# A nanobody against ribosomal RNA small subunit methyltransferase G

The target is ribosomal RNA small subunit methyltransferase G from Betaproteobacteria, an enzyme that methylates 16S rRNA. The site consists mostly of loops and strands, with hydrophobic side chains exposed among charged ones.

Target sequence: MQQKLETGIRQLGLDLPAEVTEKLLAYLALLAKWNKVHNLTAVRDPEDMVTLHLLDSLSVLPHVPSGSLLDVGSGAGLPGIVLAICRPDLQVTTIDAVQKKASFMRQAKAELQIDNLQVVAGRVEQFEPEAPFDTVISRAFSEIALFVKLTRHLMAEDGLWLAMKGQMPQEELGAVALKPAKIMSLIVPGLDAQRHLVFLPARQF

Starting nanobody: QLQLVESGGGLVQAGGSMRLSCAASRNTFLPYGGWHRQAPGKQRELVAKIFYEITFYADSVKGRFTISRDNTKNTVYLQMNSLKVEDTAVYYCAASDSNSGQSYWGQGTQVTVSS

The two are predicted to dock like this:
């Protein structure tokens, strides 16, 4: 796991402190341990977890603006916890409706001392935070229009949605008249599949 | 380690213009650039930010200030027009390094707007 992660980080063009990569491996070890009992992720091979969870999340790391970040449908905390570990300039909130996943994320926060992370258990459409978010990201939505609809009330006026997608969503976006500022193709080391990051500024909506 | 150097601050009369520059110490991609300011006794506040092709302005400066970037020089600019006395502050550049995703701050440049 460690060599695969370090190789993938270099292939992404990233240069992370050793203490950060140690926390990422500790997070993955904790996820693997909980997954044996609680089925938090369908990805069961520890080496596949490096690619599909850590490197996939790290592929968006430089593209997240500073400030407050909400990770919606975070599951086991992906990408939110990875971003919180790597980016101390972010104030990260993860939200998931499944209590078991929220419990795992709280355990990870406590054990890894991730001070810039807040975990919320609940439905995002009912979430009422003290302040809106600068960025709202998700890996969990099959439809970008639904992601925007359920989270619009959470967005700062000049905020940014980041949608993590596999396929190029051009047809989907055209059907619902969403106009992204940018669609970026991502390379995830060790993954032979397409990945895209869709940038939707709140002011255009 | 990325270092940011601000320049262009100083004294200007109300209604005047000033351009701030922020240069990175090495050739690297700057996906994010931002300008914040801090007036005496106040908290630091965002003034403007640029992220790839996307810009944001605080309401207090909208229409008067313009942020831009020259990627060939690893430099972010803040053009400040129609300056007001309440724009008086120390202006800080912030940027992110694409190699680490980590944000960096400059040391600040004083802008003083006299009536």
């Amino acid at each position: 796991m460690q060599q695969k992660l370090e190789t993938g980080i270099r292939q992404l063009g990233l240069d992370l402190p050793a203490e950060v990569t140690e926390k990422l491996l500790a997070y993955l070890a904790l996820l693997a341990k909980w997954n044996k009992v609680h089925n938090l992720t369908a990805v069961r091979d520890p080496e596949d977890m490096v690619t599909l969870h850590l490197l996939d999340s790290l592929s968006v790391l430089p593209h997240v603006p500073s400030g407050s970040l909400l990770d919606v449908g975070s599951g086991a905390g992906l990408p939110g916890i990875v971003l919180a570990i790597c980016r101390p300039d972010l104030q990260v909130t993860t939200i998931d409706a499944v209590q078991k996943k929220a419990s795992f994320m709280r355990q990870a926060k406590a054990e890894l001392q991730i001070d810039n992370l807040q975990v919320v258990a609940g439905r995002v459409e009912q979430f009422e935070p003290e302040a809106p978010f600068d960025t709202v990201i998700s890996r969990a939505f099959s439809e970008i229009a639904l992601f925007v609809k359920l989270t619009r009330h959470l967005m700062a006026e000049d905020g940014l949605w980041l949608a993590m997608k596999g396929q190029m969503p051009q047809e989907e976006l055209g059907a619902v008249a969403l106009k992204p500022a940018k669609i970026m193709s991502l390379i995830v080391p060790g993954l032979d599949a397409q990945r895209h990051l869709v940038f939707l500024p709140a002011r255009q909506f | 380690q990325l270092q940011l150097v601000e320049s262009g601050g100083g004294l200007v009369q109300a209604g005047g213009s000033m351009r701030l520059s922020c240069a990175a110490s090495r050739n690297t991609f700057l996906p994010y650039g931002g300008w914040h300011r801090q007036a005496p006794g106040k908290q630091r506040e965002l003034v403007a930010k640029i992220f790839y092709e996307i810009t944001f302005y605080a309401d207090s400066v909208k229409g008067r200030f313009t942020i831009s970037r020259d990627n060939t020089k690893n430099t972010v600019y803040l053009q400040m027009n129609s300056l007001k006395v309440e724009d008086t502050a120390v202006y800080y550049c912030a940027a992110s390094d694409s190699n680490s995703g980590q944000s960096y701050w400059g040391q600040g440049t004083q802008v003083t707007v006299s009536s």

All structures and binding outcomes here come from prediction, not measurement. Numbering is sequential along each chain, with no antibody scheme.

Initially, the nanobody's CDR2 lies against target H63, P65 and strand residues including L160, K182 and F199, while CDR3 reaches target loop residues D15, R87 and D89. Each step edits the template, meaning the best nanobody so far, and is compared with it.

## Step 1: I54L+S100H

I54L+S100H is a far poorer predicted binder. In CDR2, I54 rests against target A181 and P201, while S100 in CDR3 only grazes target D15, L16 and L61. Leucine's different branching may spoil the fit, or histidine may be too bulky, but the variant cannot be placed reliably enough to tell.

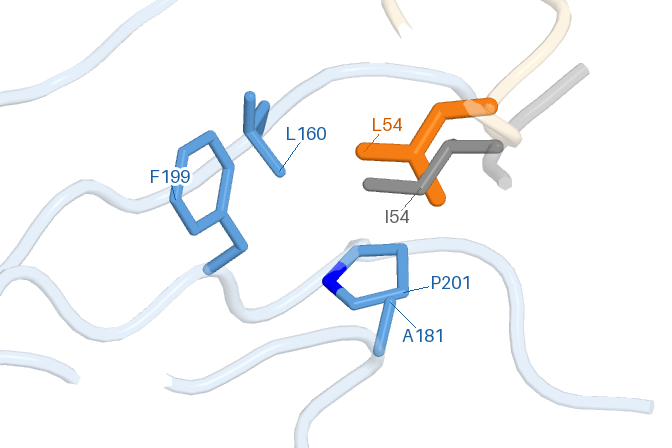
I54L near target A181, F199 and P201, with the old side chain gray, the new one orange and target residues blue. Only one of the repeated predictions is pictured each time, with dashes for its possible hydrogen bonds; a bond that most other predictions lack is treated as absent in the text.

## Step 2: Y32N+Y52F

Y32N+Y52F also gives a much poorer predicted binder. Y52 in CDR2 hydrogen-bonds to target H63 and packs against target K182, M184 and F199. Phenylalanine keeps the ring but lacks the hydroxyl, a plausible cost. Y32 in CDR1 has no consistent target contact, though it might support the loops. The new contacts are uncertain.

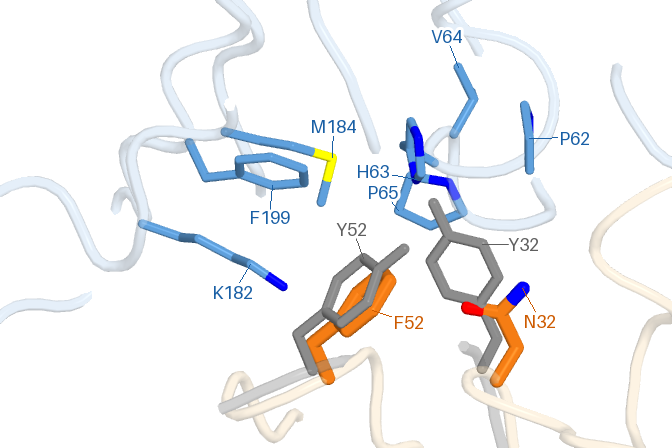
Y52F and Y32N, with target H63, K182, M184 and F199.

## Step 3: Y32I+F51Y

With Y32I+F51Y, the nanobody is a far poorer predicted binder, with no dependable pose. F51 in CDR2 sits among target H63, P65, L160 and F199. An added hydroxyl may be hard to bury in these largely nonpolar surroundings, although losing the Y32 ring could also matter.

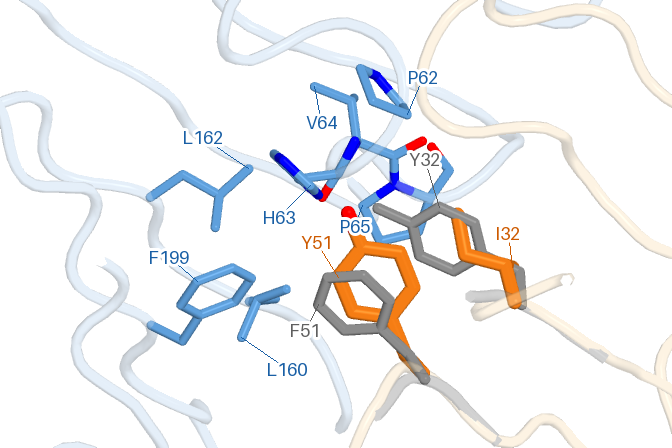
F51Y and Y32I overlaid on the template's pose, with target H63, P65, L160 and F199.

## Step 4: Y32D+Y52H

The Y32D+Y52H variant is a much poorer predicted binder. Histidine can hydrogen-bond, but is shorter than tyrosine and may not span target H63 and the strand residues. Aspartate meanwhile puts a charge into CDR1. No trustworthy arrangement emerges, and the starting design remains the template.

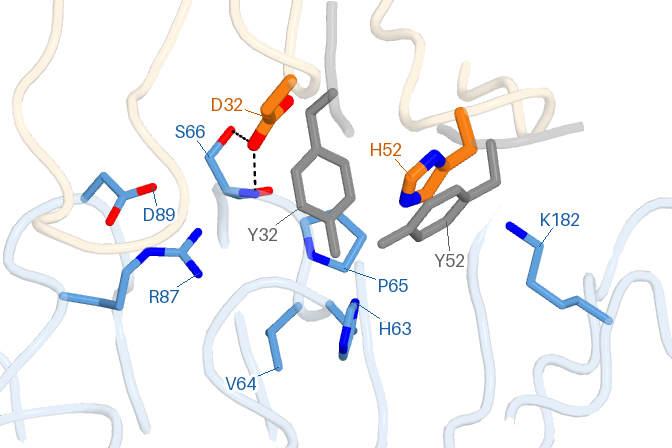
Y52H and Y32D, with target H63, P65, R87 and K182.

## Step 5: N99R+S100T

N99R+S100T is a better predicted binder and becomes the template. In CDR3, R99 keeps the backbone-to-backbone hydrogen bond that asparagine made with target D15. T100 still only brushes the surface, now including target C86 and R87. Elsewhere, K49 in CDR2 gains a hydrogen bond to the backbone of target D158. Branched threonine may steady the loop, but neither edit can be credited alone.

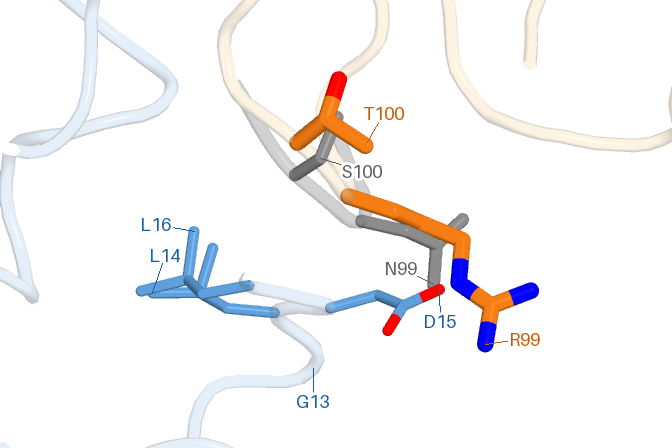
N99R and S100T beside target G13, L14, D15 and L16.

## Step 6: P31K+T100K

P31K+T100K makes a far poorer predicted binder. P31 in CDR1 lightly touches target P62, and T100 lies near target L16, L61 and R87. With no settled pose the cause is unclear: removing proline may loosen CDR1, or a long, positive side chain may fit badly among those leucines and the arginine.

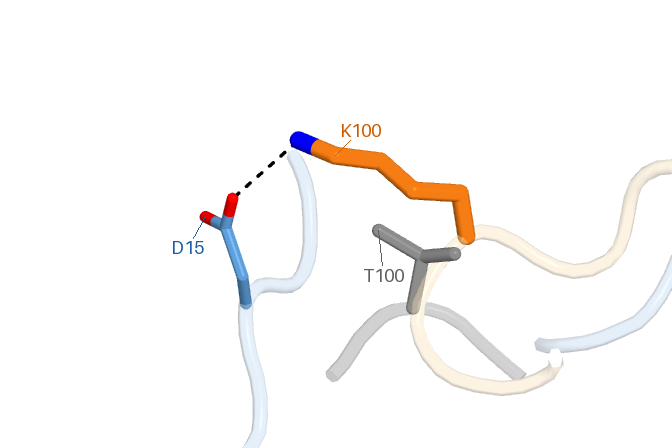
T100K with target D15.

## Step 7: S98M+S103T

S98M+S103T yields a better predicted binder, and both CDR3 edits are carried forward. Where S98 skimmed target L14 and P62, M98 packs against target P62 and H63, extending the patch that CDR2 covers. Position 103 stays peripheral, in light contact with target S66 and D89 before and after. Methionine's flexible, nonpolar chain is the likelier contributor, though it is not tested alone.

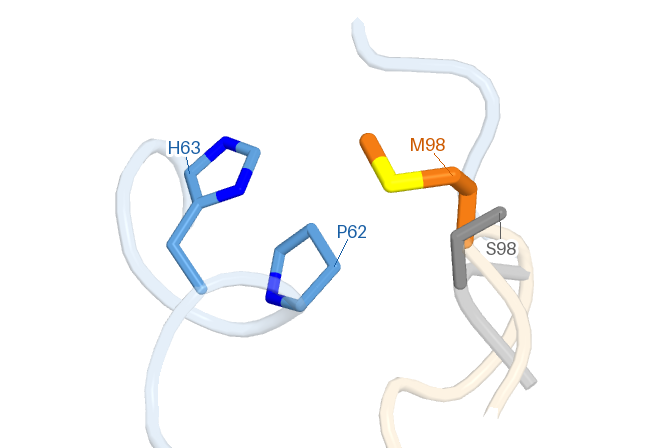
S98M beside target P62 and H63.

## Step 8: I54F+G101Q

I54F+G101Q is a much poorer predicted binder, and its placement is uncertain. I54 fits against target A181 and F199, where a phenyl ring may be too large. The backbone of G101 in CDR3 hydrogen-bonds to target R87, possibly using a conformation that glutamine adopts less easily.

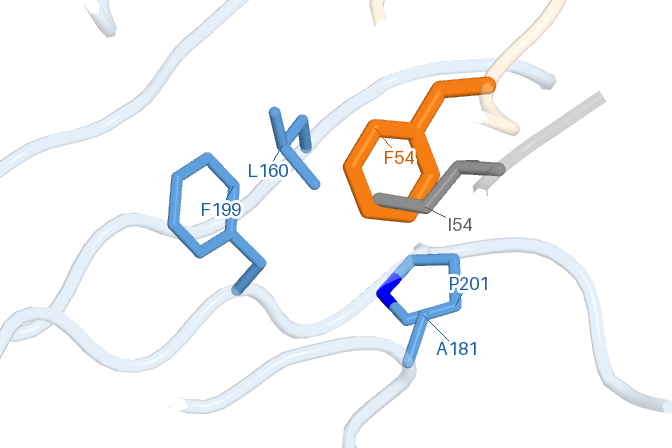
I54F among target L160, A181, F199 and P201.

## Step 9: Y52Q+F56N

Y52Q+F56N produces a far poorer predicted binder. In the template, Y52 covers target K182, M184 and F199, and F56 in CDR2 leans on target D158 and R203. Smaller, polar amides probably cannot replace the broad surfaces of two rings, though their own contacts remain unresolved.

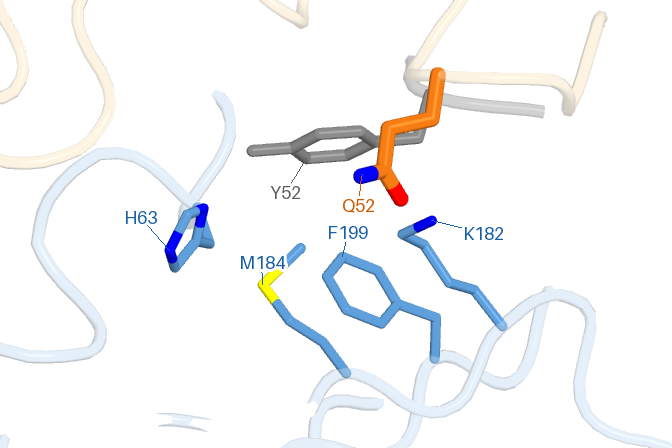
Y52Q overlaid on the template's pose, with target H63, K182, M184 and F199.

## Step 10: Y52F+F56Y

The Y52F+F56Y variant is a much poorer predicted binder, lacking a reliable pose. Both rings survive, but a hydroxyl leaves position 52 and appears at 56. Y52F has now fared badly with two different partners, which suggests, without proving, that the hydrogen bond to target H63 matters.

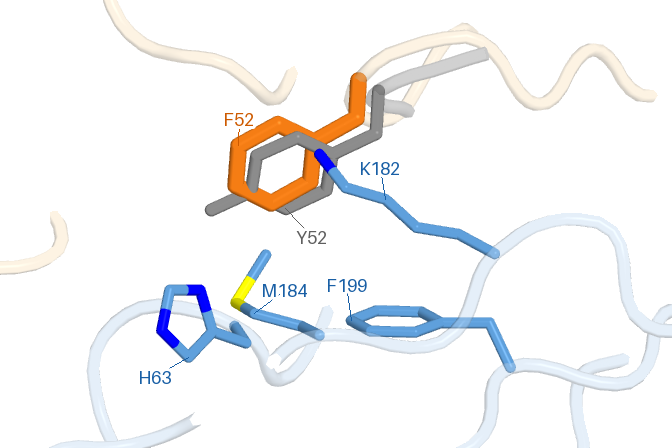
Y52F beside target H63, K182, M184 and F199.

## Step 11: Y57E+R99N

Y57E+R99N is a better predicted binder and takes over as the template. Y57 in CDR2 only grazed target R203, whereas E57 makes a backbone hydrogen bond to it, and its negative charge may suit that arginine. R99 had by now both a backbone hydrogen bond and a salt bridge with target D15. The restored N99 simply packs there, so those bonds appear dispensable in this setting.

Nearby, T100 gains a backbone hydrogen bond to target R87, and the nanobody's Q102 shifts from target P88 to D89. The gain could come from either loop.

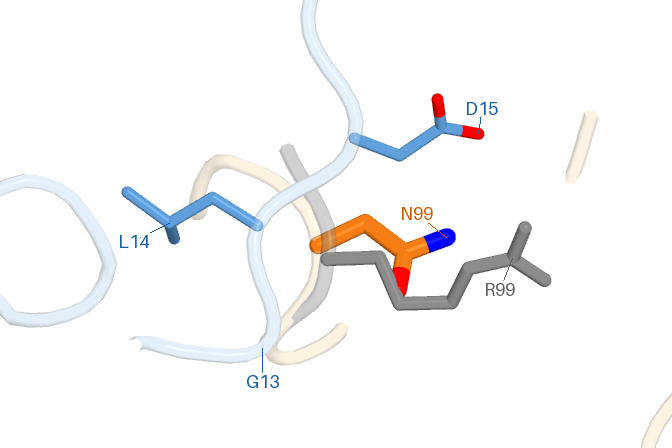
R99N beside target G13, L14 and D15.

## Step 12: K49N+E53Y

With K49N+E53Y, the design is a far poorer predicted binder. K49 forms a salt bridge with target D158 and hydrogen-bonds to its backbone, while E53 pairs with target K182. Neutral replacements remove both CDR2 charge pairs, which probably explains why no convincing complex is modelled.

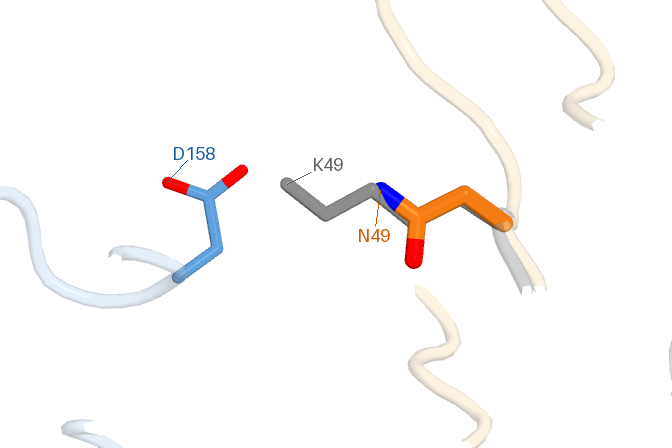
K49N overlaid on the template's pose, beside target D158.

## Step 13: F51T+T100D

F51T+T100D gives a much poorer predicted binder, with unresolved contacts. Threonine is probably too small to fill the space F51 occupies between target H63, P65, L160 and F199. Aspartate could also disturb the backbone bond from position 100 to target R87, or be repelled by target D15.

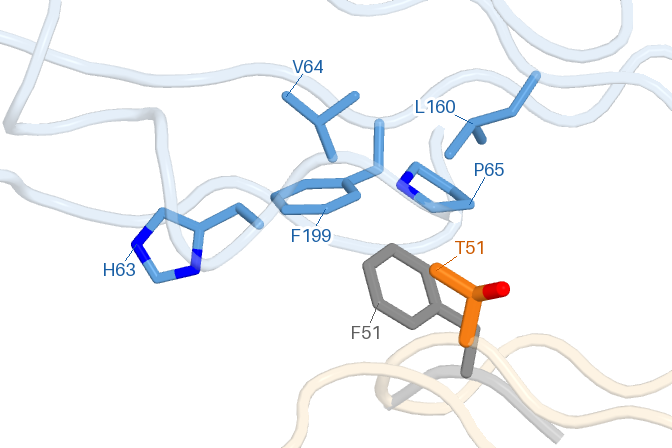
F51T among target H63, P65, L160 and F199.

## Step 14: Y52V+E57D

Y52V+E57D is a far poorer predicted binder. Valine offers neither tyrosine's reach nor its hydroxyl for target H63. Aspartate keeps the charge at 57 and could in principle keep the backbone bond to target R203. Suspicion therefore falls on Y52V, though there is no dependable pose to check.

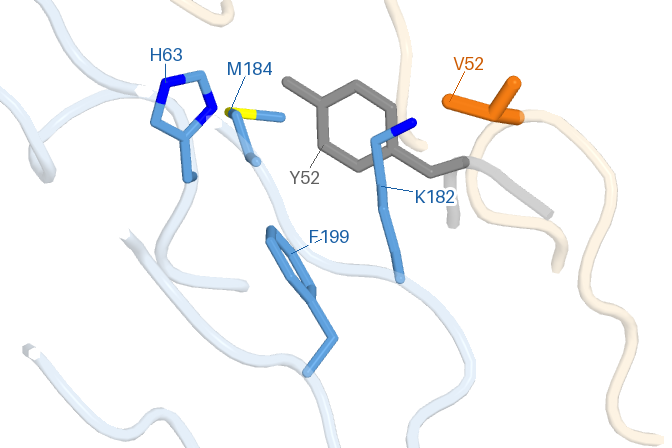
Y52V overlaid on the template's pose, with target H63, K182, M184 and F199.

## Step 15: F51Y+Y52R

Combining F51Y+Y52R makes a much poorer predicted binder that cannot be placed with confidence. Both original rings contact target H63 and F199. The edits would bring a hydroxyl into a mostly nonpolar patch and a positive charge near target K182, and either could be costly.

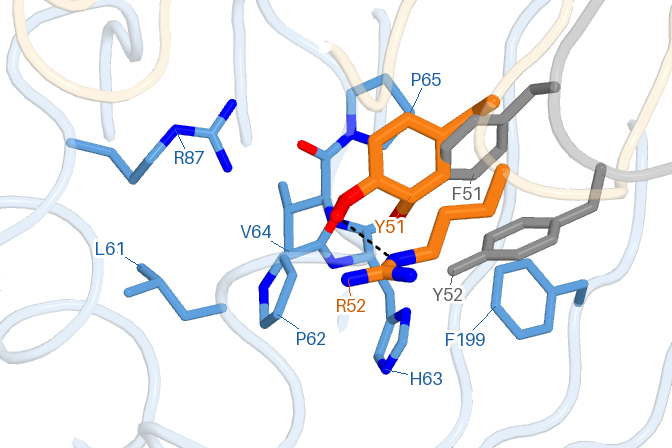
F51Y and Y52R, with target P62, H63, P65 and F199.

## Step 16: D97H+Q102A

D97H+Q102A is a poorer predicted binder, though the drop is less severe. In CDR3, D97 brushed target P62 and Q102 lay against target D89; neither replacement holds a consistent contact. M98 also loses its packing against target H63, and G101 its backbone bond to target R87, suggesting that the edits unsettle the surrounding loop.

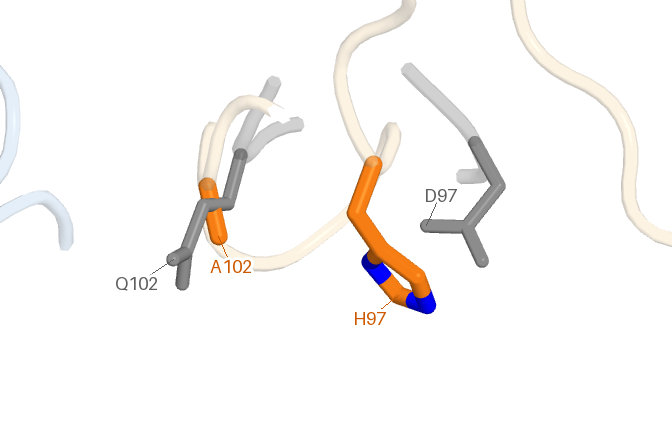
Q102A and D97H, with the template overlaid on the variant's pose and no target residue near enough to draw.

## Step 17: Y52P+T100L

Y52P+T100L gives a far poorer predicted binder. Proline cannot reproduce tyrosine's hydrogen bond to target H63 and may distort CDR2. Leucine could crowd the spot where the T100 backbone bonds to target R87. The variant's placement is too uncertain to separate these effects.

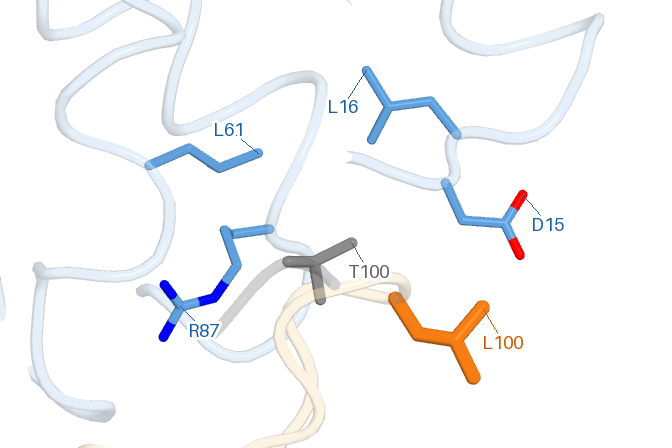
T100L overlaid on the template's pose, with target D15, L16, L61 and R87.

## The resulting design: Y57E+S98M+S100T+S103T

The best design is the template from step 11. It is a far better predicted binder than the starting nanobody, and its interface is confidently modelled.

Final sequence: QLQLVESGGGLVQAGGSMRLSCAASRNTFLPYGGWHRQAPGKQRELVAKIFYEITFEADSVKGRFTISRDNTKNTVYLQMNSLKVEDTAVYYCAASDMNTGQTYWGQGTQVTVSS

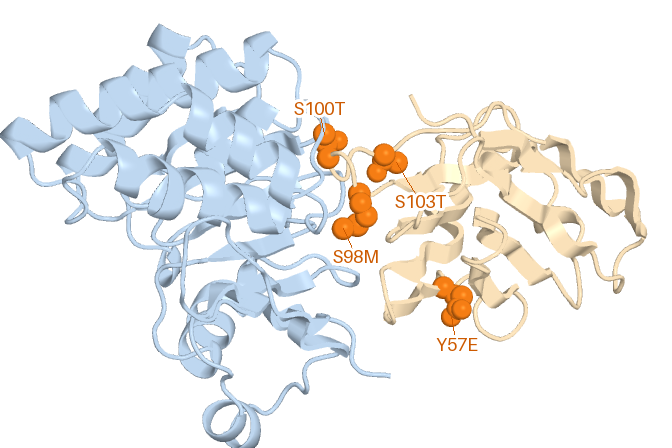
The final complex, with the target pale blue, the nanobody pale orange and side chains that differ from the start as orange spheres.

## What this target wants

The predictions favor a hydrophobic CDR2 core: phenylalanine at 51 against target H63, P65, L160 and F199, tyrosine at 52 bonding to target H63, and isoleucine at 54 against target A181, F199 and P201. Around it, they favor F56 for packing and complementary charges, with K49 facing target D158, E53 facing target K182 and E57 near target R203.

In CDR3, they favor methionine at 98 against target P62 and H63, compact T100 and G101 offering backbone bonds to target R87, and Q102 against target D89.

Because the edits come in pairs, individual preferences remain inferences. The predictions nevertheless argue against neutralizing the CDR2 salt bridges, putting bulky or charged residues at 100, and replacing F51, Y52 or I54, even with close chemical relatives.